# Substitutions at the interface between a nanobody and a Hymenobacter lipocalin-like protein

The target is a lipocalin-like domain-containing protein from Hymenobacter, possibly a single domain of it, with the sequence: MKYLYTTSLLSAALLLTSCGKDSPQPEPQLQGRWHAVSNTAYNFSASGQLISQEETPDNSYYLVITPDSMHYRDIRDGNSWGSNAYTRQGQEISYGRARATIIELTDHTLSLRFQDTGRTPGMPYQEVEDHYSR

The starting binder is a 121-residue nanobody (VHH), with the sequence: QVQLQESGGGLVQAGGSLRLSCAASGRISNLNILGWYRQAPGKERELVATITRGGATDYADSVRGRFTIARDNAKNTVYLQMNSLNPEDTAVYYCNALRVSSPFRPFDDYWGQGTQVTVSS

The two are predicted to dock like this:
Amino acid sequence: MKYLYTTSLLSAALLLTSCGKDSPQPEPQLQGRWHAVSNTAYNFSASGQLISQEETPDNSYYLVITPDSMHYRDIRDGNSWGSNAYTRQGQEISYGRARATIIELTDHTLSLRFQDTGRTPGMPYQEVEDHYSR
Amino acid sequence: QVQLQESGGGLVQAGGSLRLSCAASGRISNLNILGWYRQAPGKERELVATITRGGATDYADSVRGRFTIARDNAKNTVYLQMNSLNPEDTAVYYCNALRVSSPFRPFDDYWGQGTQVTVSS
Repeated sequence: MKYLYTTSLLSAALLLTSCGKDSPQPEPQLQGRWHAVSNTAYNFSASGQLISQEETPDNSYYLVITPDSMHYRDIRDGNSWGSNAYTRQGQEISYGRARATIIELTDHTLSLRFQDTGRTPGMPYQEVEDHYSR
Repeated sequence: QVQLQESGGGLVQAGGSLRLSCAASGRISNLNILGWYRQAPGKERELVATITRGGATDYADSVRGRFTIARDNAKNTVYLQMNSLNPEDTAVYYCNALRVSSPFRPFDDYWGQGTQVTVSS
């Protein structure tokens, strides 16, 4: 009596088909060149009450994000203003002596909200959200 | 790369008035909070008043209604008008600027050298 045993490897083929059909859309890339557009200052009292929210146009520079660094350059001549190393976990960025949160990231827009991790308690402080386009 | 210079301190009788000025020079970002702090002998430095670039103000309870902060953005200068002074207002008054650097360093702050205010009874 001959037995034809076919192991059900078709479950793996179904998973491959589902992976192909369920391939996620490419995520917007943080890396690249970003032109400054504006920034929003969130101004807090010493007790942490929001005093004001003030948006200011600023297109004086562009930002180049590499895998491990953010580079700031003058829009007029490309002269470096400086750079910071960063690491990313999800929407949180460790950025020198500050923390940043990715508030918005699309193919064309980036907003980064900075918090001062070294602020002195009991003093007025800011959080700043920088807005970029490409 | 930012320098703050206070002026206008001095000796004044109780009930009198003084106006302090603080001029900022160097590279100053649009994100500045400018403010006044004070330190009396043997006490911690305390907030007096702050003003944002857009003109929003905050005051310590001890000076509210007597002191007025104002700024001139074109001159990068902040003022403190001090009215109805009493001996407990005697302190060194310091100018402070928050967030005066480029976006590359968003949270630097700077302090002036201070100006003495003495209120005699």

The site lies mostly on the target's strands. Initially, the binder's CDR1 lies against target N39, N43, T56, Q126 and V128, and CDR2 meets N43, I51 and E54. CDR3 reaches the aromatic group Y61, Y72 and W81 and the stretch from F114 to D116, while the framework covers M123 and P124.

All structures and binding effects here are computed rather than measured, and may be mistaken. Residues are numbered sequentially along each chain, without an antibody numbering scheme. Each round tests a binder substitution against the parent sequence, the best design up to that point.

## The end of CDR3

Checked in silico, D109→N looks like an upgrade to the binder. Neither residue keeps steady contact with the target, and binder I33 loses its packing against target Q126. Removing a negative charge may suit a site with several acidic residues, but the contacts do not explain the gain. N109 joins the parent sequence.

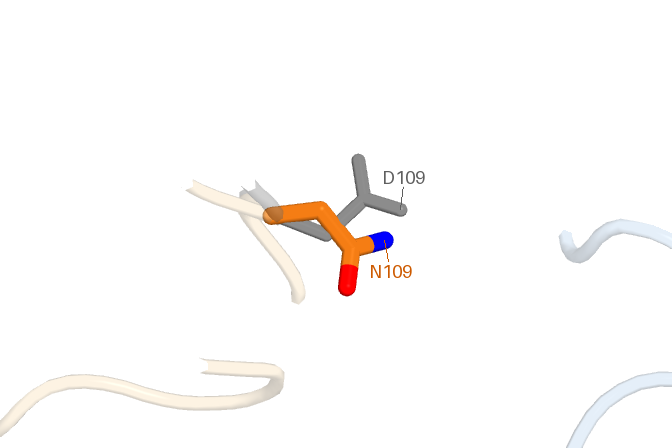
D109→N, with no target residue near enough to draw; in the close-ups, the old side chain is gray, the new one orange and target residues blue. In every panel, a dashed line is a polar contact in that particular model; the discussion ignores those that don't recur across predictions.

## CDR2 and the target strand around E54

G54→F seems to diminish predicted affinity sharply. In the parent sequence, the backbone of binder G54 hydrogen-bonds to target E54; with phenylalanine, no reliable binding arrangement emerges. Such a close backbone approach may leave no room for a ring. Glycine stays.

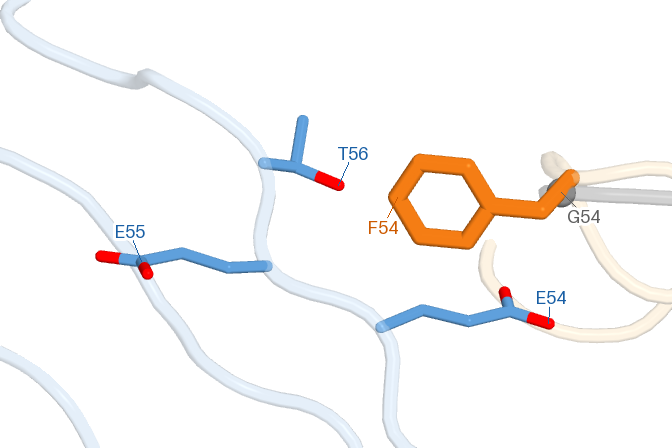
G54→F laid onto the earlier design's pose, with target E54, E55 and T56.

According to the calculations, G54→S appears to compromise binding severely. A convincing complex again fails to form, although serine is small and polar. This suggests that the hydrogen bond to target E54 needs either no side chain at all or a backbone conformation that glycine adopts most easily. The substitution is discarded.

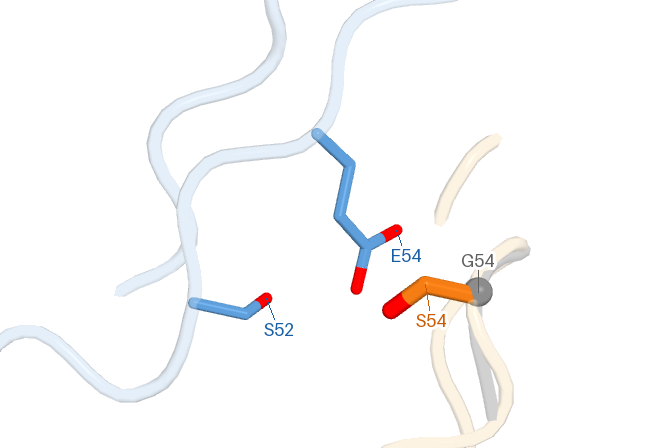
G54→S laid onto the earlier design's pose, with target S52 and E54.

Modelled next, A56→Y looks like a downgrade. Binder A56 only grazes target I51, S52 and E54, whereas tyrosine packs against I51 and S52. Further away, binder S101 gains contact with target V128, but binder F104 loses its backbone hydrogen bond to target N84. The ring may gain its local packing by shifting the rest of the binder, and it is not kept.

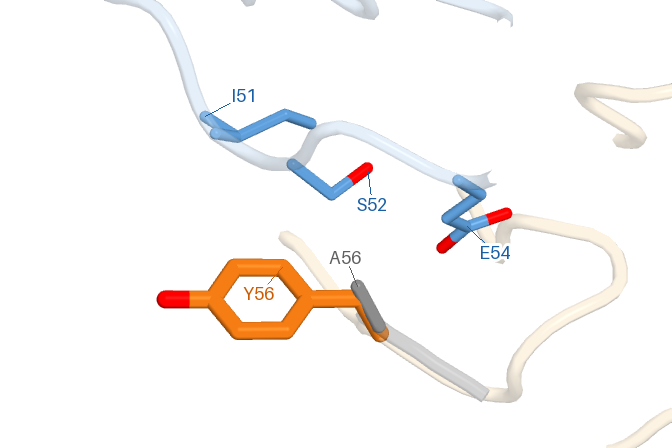
A56→Y, with target I51, S52 and E54.

G54→Y seems to weaken predicted binding greatly. In place of the parent's backbone hydrogen bond to target E54, there is no trustworthy docked structure. Adding a hydroxyl to the ring is no remedy, consistent with a need for glycine itself, which remains.

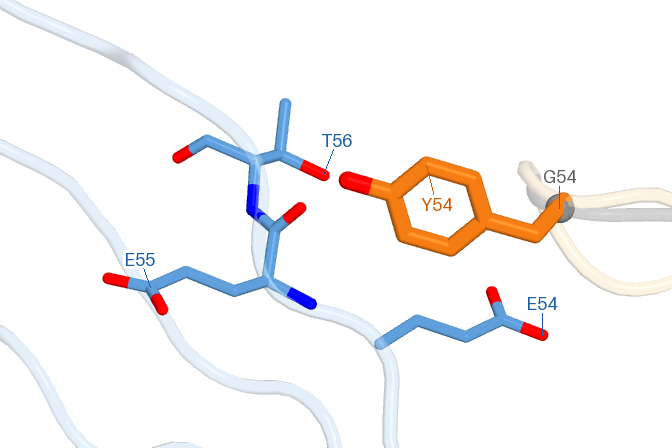
G54→Y laid onto the earlier design's pose, with target E54, E55 and T56.

By prediction, T52→K appears to undermine binding badly. Binder T52 packs against target N43 and hydrogen-bonds to target E54, while the lysine variant cannot be placed with confidence. Lysine might seem a natural partner for glutamate, but its long chain probably cannot fit where threonine supplies both close packing and a hydroxyl. T52 is retained.

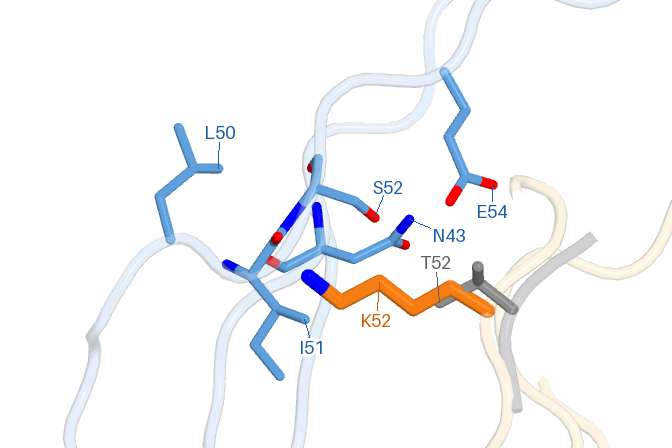
T52→K laid onto the earlier design's pose, with target N43, L50, I51, S52 and E54.

Tested in silico, A56→R looks like a step down. Arginine replaces alanine's faint contacts with a hydrogen bond to the backbone of target I51. Both tyrosine and arginine thus add an interaction yet fare worse, suggesting that this position prefers a small side chain. Alanine stays.

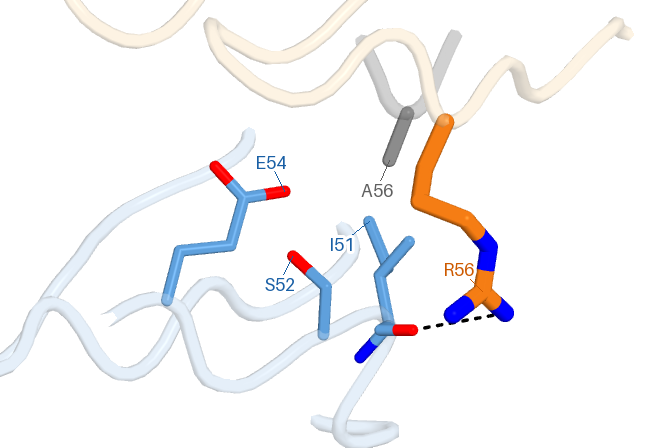
A56→R, with target I51, S52 and E54.

D58→T seems to leave predicted affinity intact. Both residues pack against target I51, so the aspartate's charge is probably unimportant to this contact. With no clear advantage to threonine, the parent sequence keeps D58.

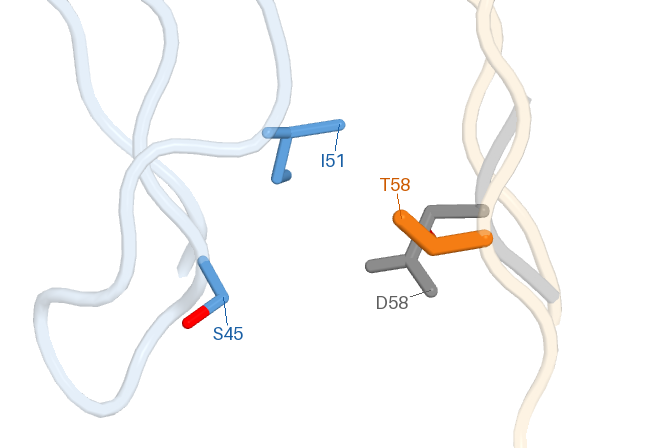
D58→T, with target S45 and I51.

## CDR3 and the target's aromatic surfaces

In the model, P103→F appears to impair binding. Binder P103 nestles against target Y61, Y72 and W81, whereas phenylalanine only brushes Y72 and N84. Binder F107 also loses its packing on target A98 and Q126. Proline's compact ring stacks well on aromatic faces and restrains the loop, and phenylalanine probably reproduces neither role here. Proline is kept.

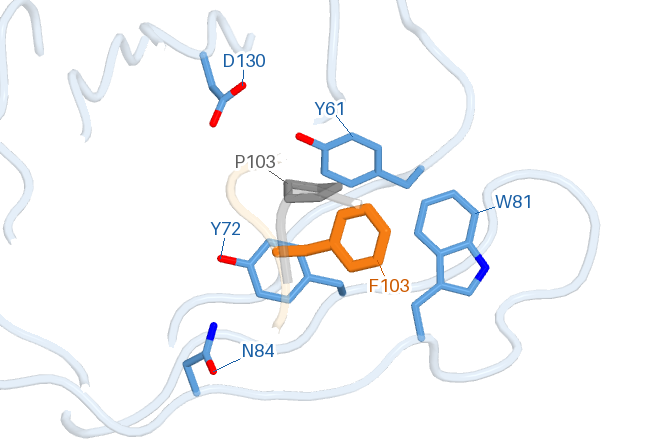
P103→F, with target Y61, Y72, W81, N84 and D130.

Checked computationally, F104→Y looks like an even exchange. Binder F104 packs on target Y72, G82 and S83, and tyrosine packs on Y72 and W81. Both make the backbone hydrogen bond to target N84. Either aromatic ring apparently serves, and F104 remains.

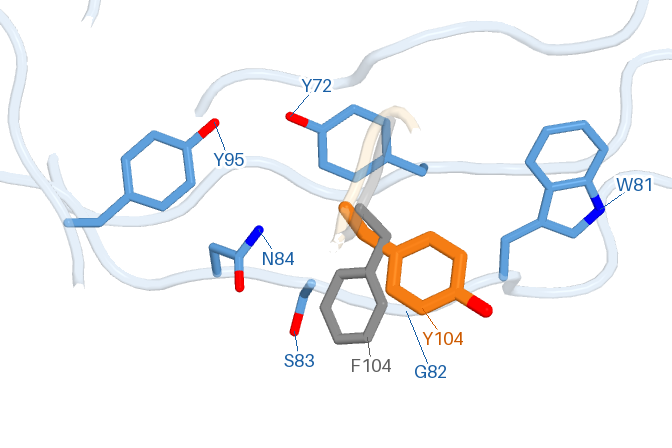
F104→Y, with target Y72, W81, G82, S83, N84 and Y95.

R99→K seems to enhance predicted affinity. Binder R99 makes only marginal contact with target Q126, and lysine has no steady partner. The larger change is at binder R105, which now packs on target F114 and V128 and forms a salt bridge with D130. Meanwhile, binder I33 loses contact with target N43, F107 loses contact with target A98, and F104 gives up its hydrogen bond to target N84. The smaller lysine may let CDR3 settle differently, with the R105 interactions outweighing these losses. K99 enters the parent sequence.

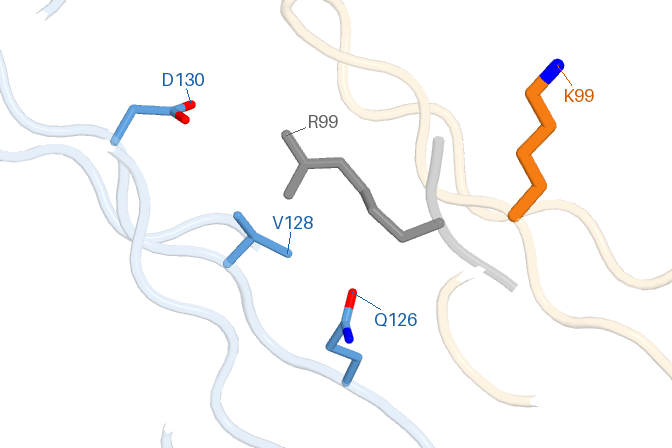
R99→K, with target Q126, V128 and D130.

According to the calculations, P106→V appears to boost binding substantially. Proline and valine alike only skim target R97, and the sole contact gained is between binder framework residue L47 and target P124. Releasing proline's backbone constraint may help seat the neighbouring R105 and F107, but the contacts do not account for so large an effect. V106 is carried forward.

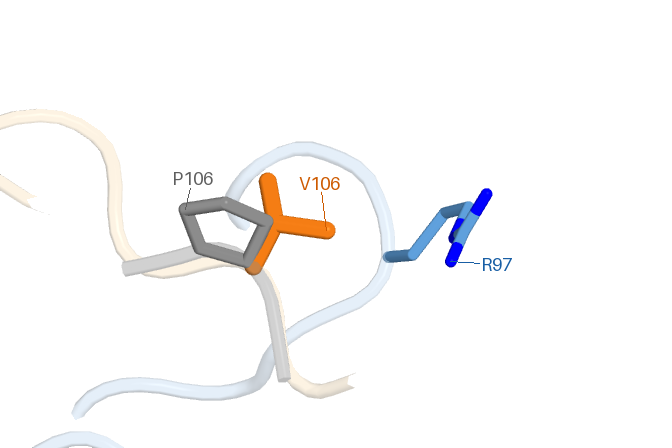
P106→V, with target R97.

## CDR2 and the adjoining CDR1

Examined in silico, R53→F looks like a downgrade. Both side chains are in only slight contact with target E54, but CDR1 rearranges. Binder N30 gains packing and a hydrogen bond with target T56, and L31 gains packing on target V128. In exchange, binder N32 loses its packing and hydrogen bond with target Q126, and I33 leaves target Y125. This trade, or the loss of positive charge near E54, may explain the decline. R53 stays.

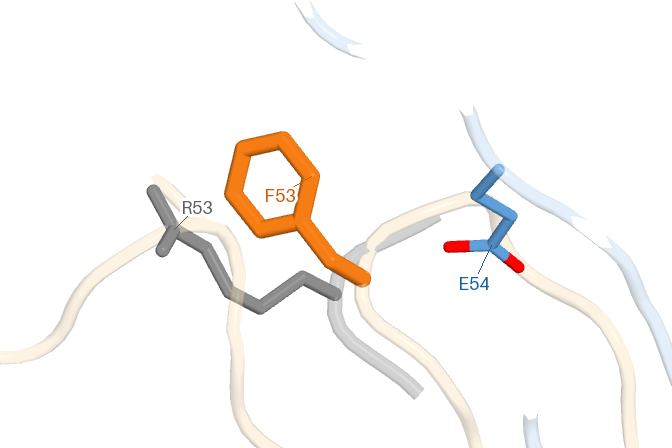
R53→F, with target E54.

I33→P seems to lower predicted affinity. Binder I33 packs on target Y125, whereas proline makes only light contact with N43 and Q126. Binder N32 loses its packing and former hydrogen bond to target Q126, instead bonding to Q126 through its backbone and also to target E54. Proline probably both distorts the backbone and lacks isoleucine's hydrophobic reach, so I33 is retained.

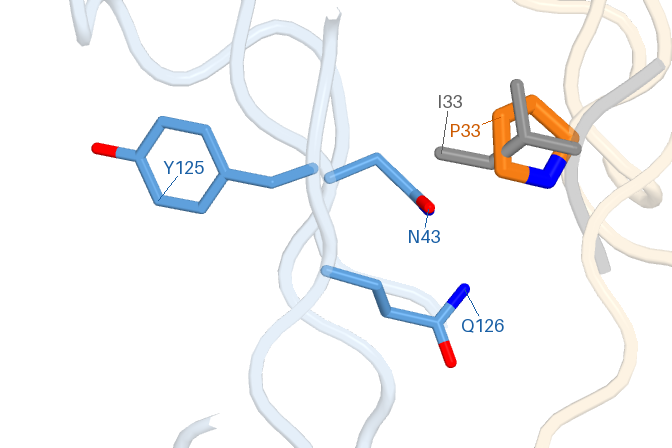
I33→P, with target N43, Y125 and Q126.

By prediction, R53→K appears to be neutral. Like arginine, lysine sits at the fringe of target E54. Set beside the phenylalanine result, this suggests that a flexible, positive side chain suits the position, even without a firm contact. The parent sequence is unchanged.

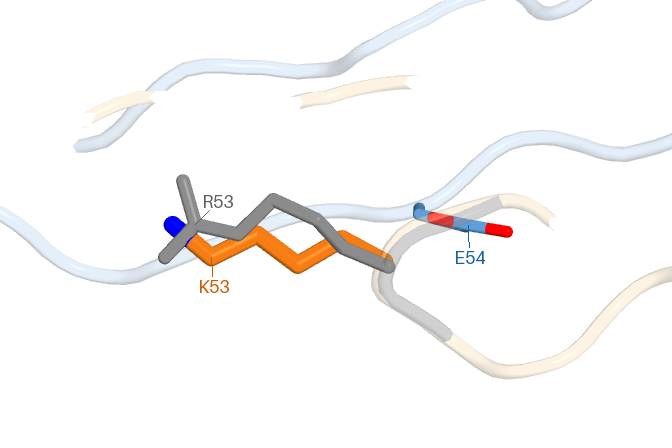
R53→K, with target E54.

## The assembled interface

The best design combines D109→N, R99→K and P106→V. It is predicted to bind far better than the starting nanobody, and its interface is modelled with confidence. Its sequence is: QVQLQESGGGLVQAGGSLRLSCAASGRISNLNILGWYRQAPGKERELVATITRGGATDYADSVRGRFTIARDNAKNTVYLQMNSLNPEDTAVYYCNALKVSSPFRVFDNYWGQGTQVTVSS

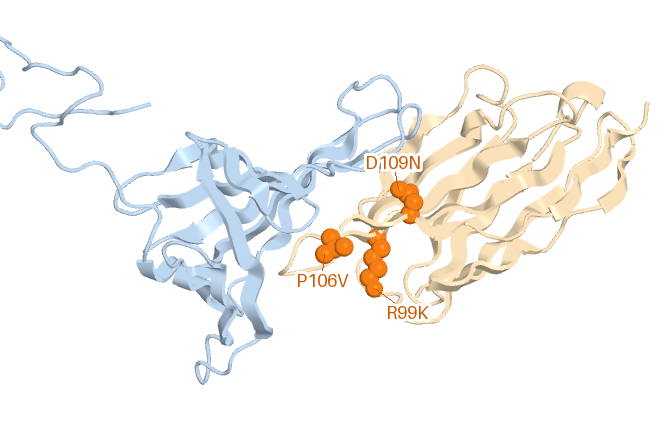
The final complex, with the target in pale blue, the binder in pale orange and the side chains that differ from the start as orange spheres.

## What the target asks of a binder

In CDR2, the predictions favor a close fit to target E54, with glycine at binder position 54 and threonine at 52 supplying the hydrogen bonds. A small residue is preferred at 56 and arginine or lysine at 53, while aspartate or threonine at 58 can cover target I51.

In CDR3, they favor proline at 103 against target Y61, Y72 and W81, with phenylalanine or tyrosine beside it at 104. The best model also places binder R105 against target F114, V128 and D130, and F107 along target F114 to D116, although neither position is substituted here. K99, V106 and N109 touch the target little or not at all, and probably help indirectly.

In CDR1, the favored arrangement has isoleucine at 33 on target Y125 and the polar N32 bonded to target Q126. Binder L98 also covers Y125, and framework residues Y37, L47, T50 and W111 cover target M123 and P124.

The predictions argue most strongly against replacing binder G54 or putting lysine at 52. They also disfavor bulk at 56, phenylalanine at 53 or 103, and proline at 33 or 106. A new local contact is not enough to recommend a substitution; its effect on the whole interface has to be weighed.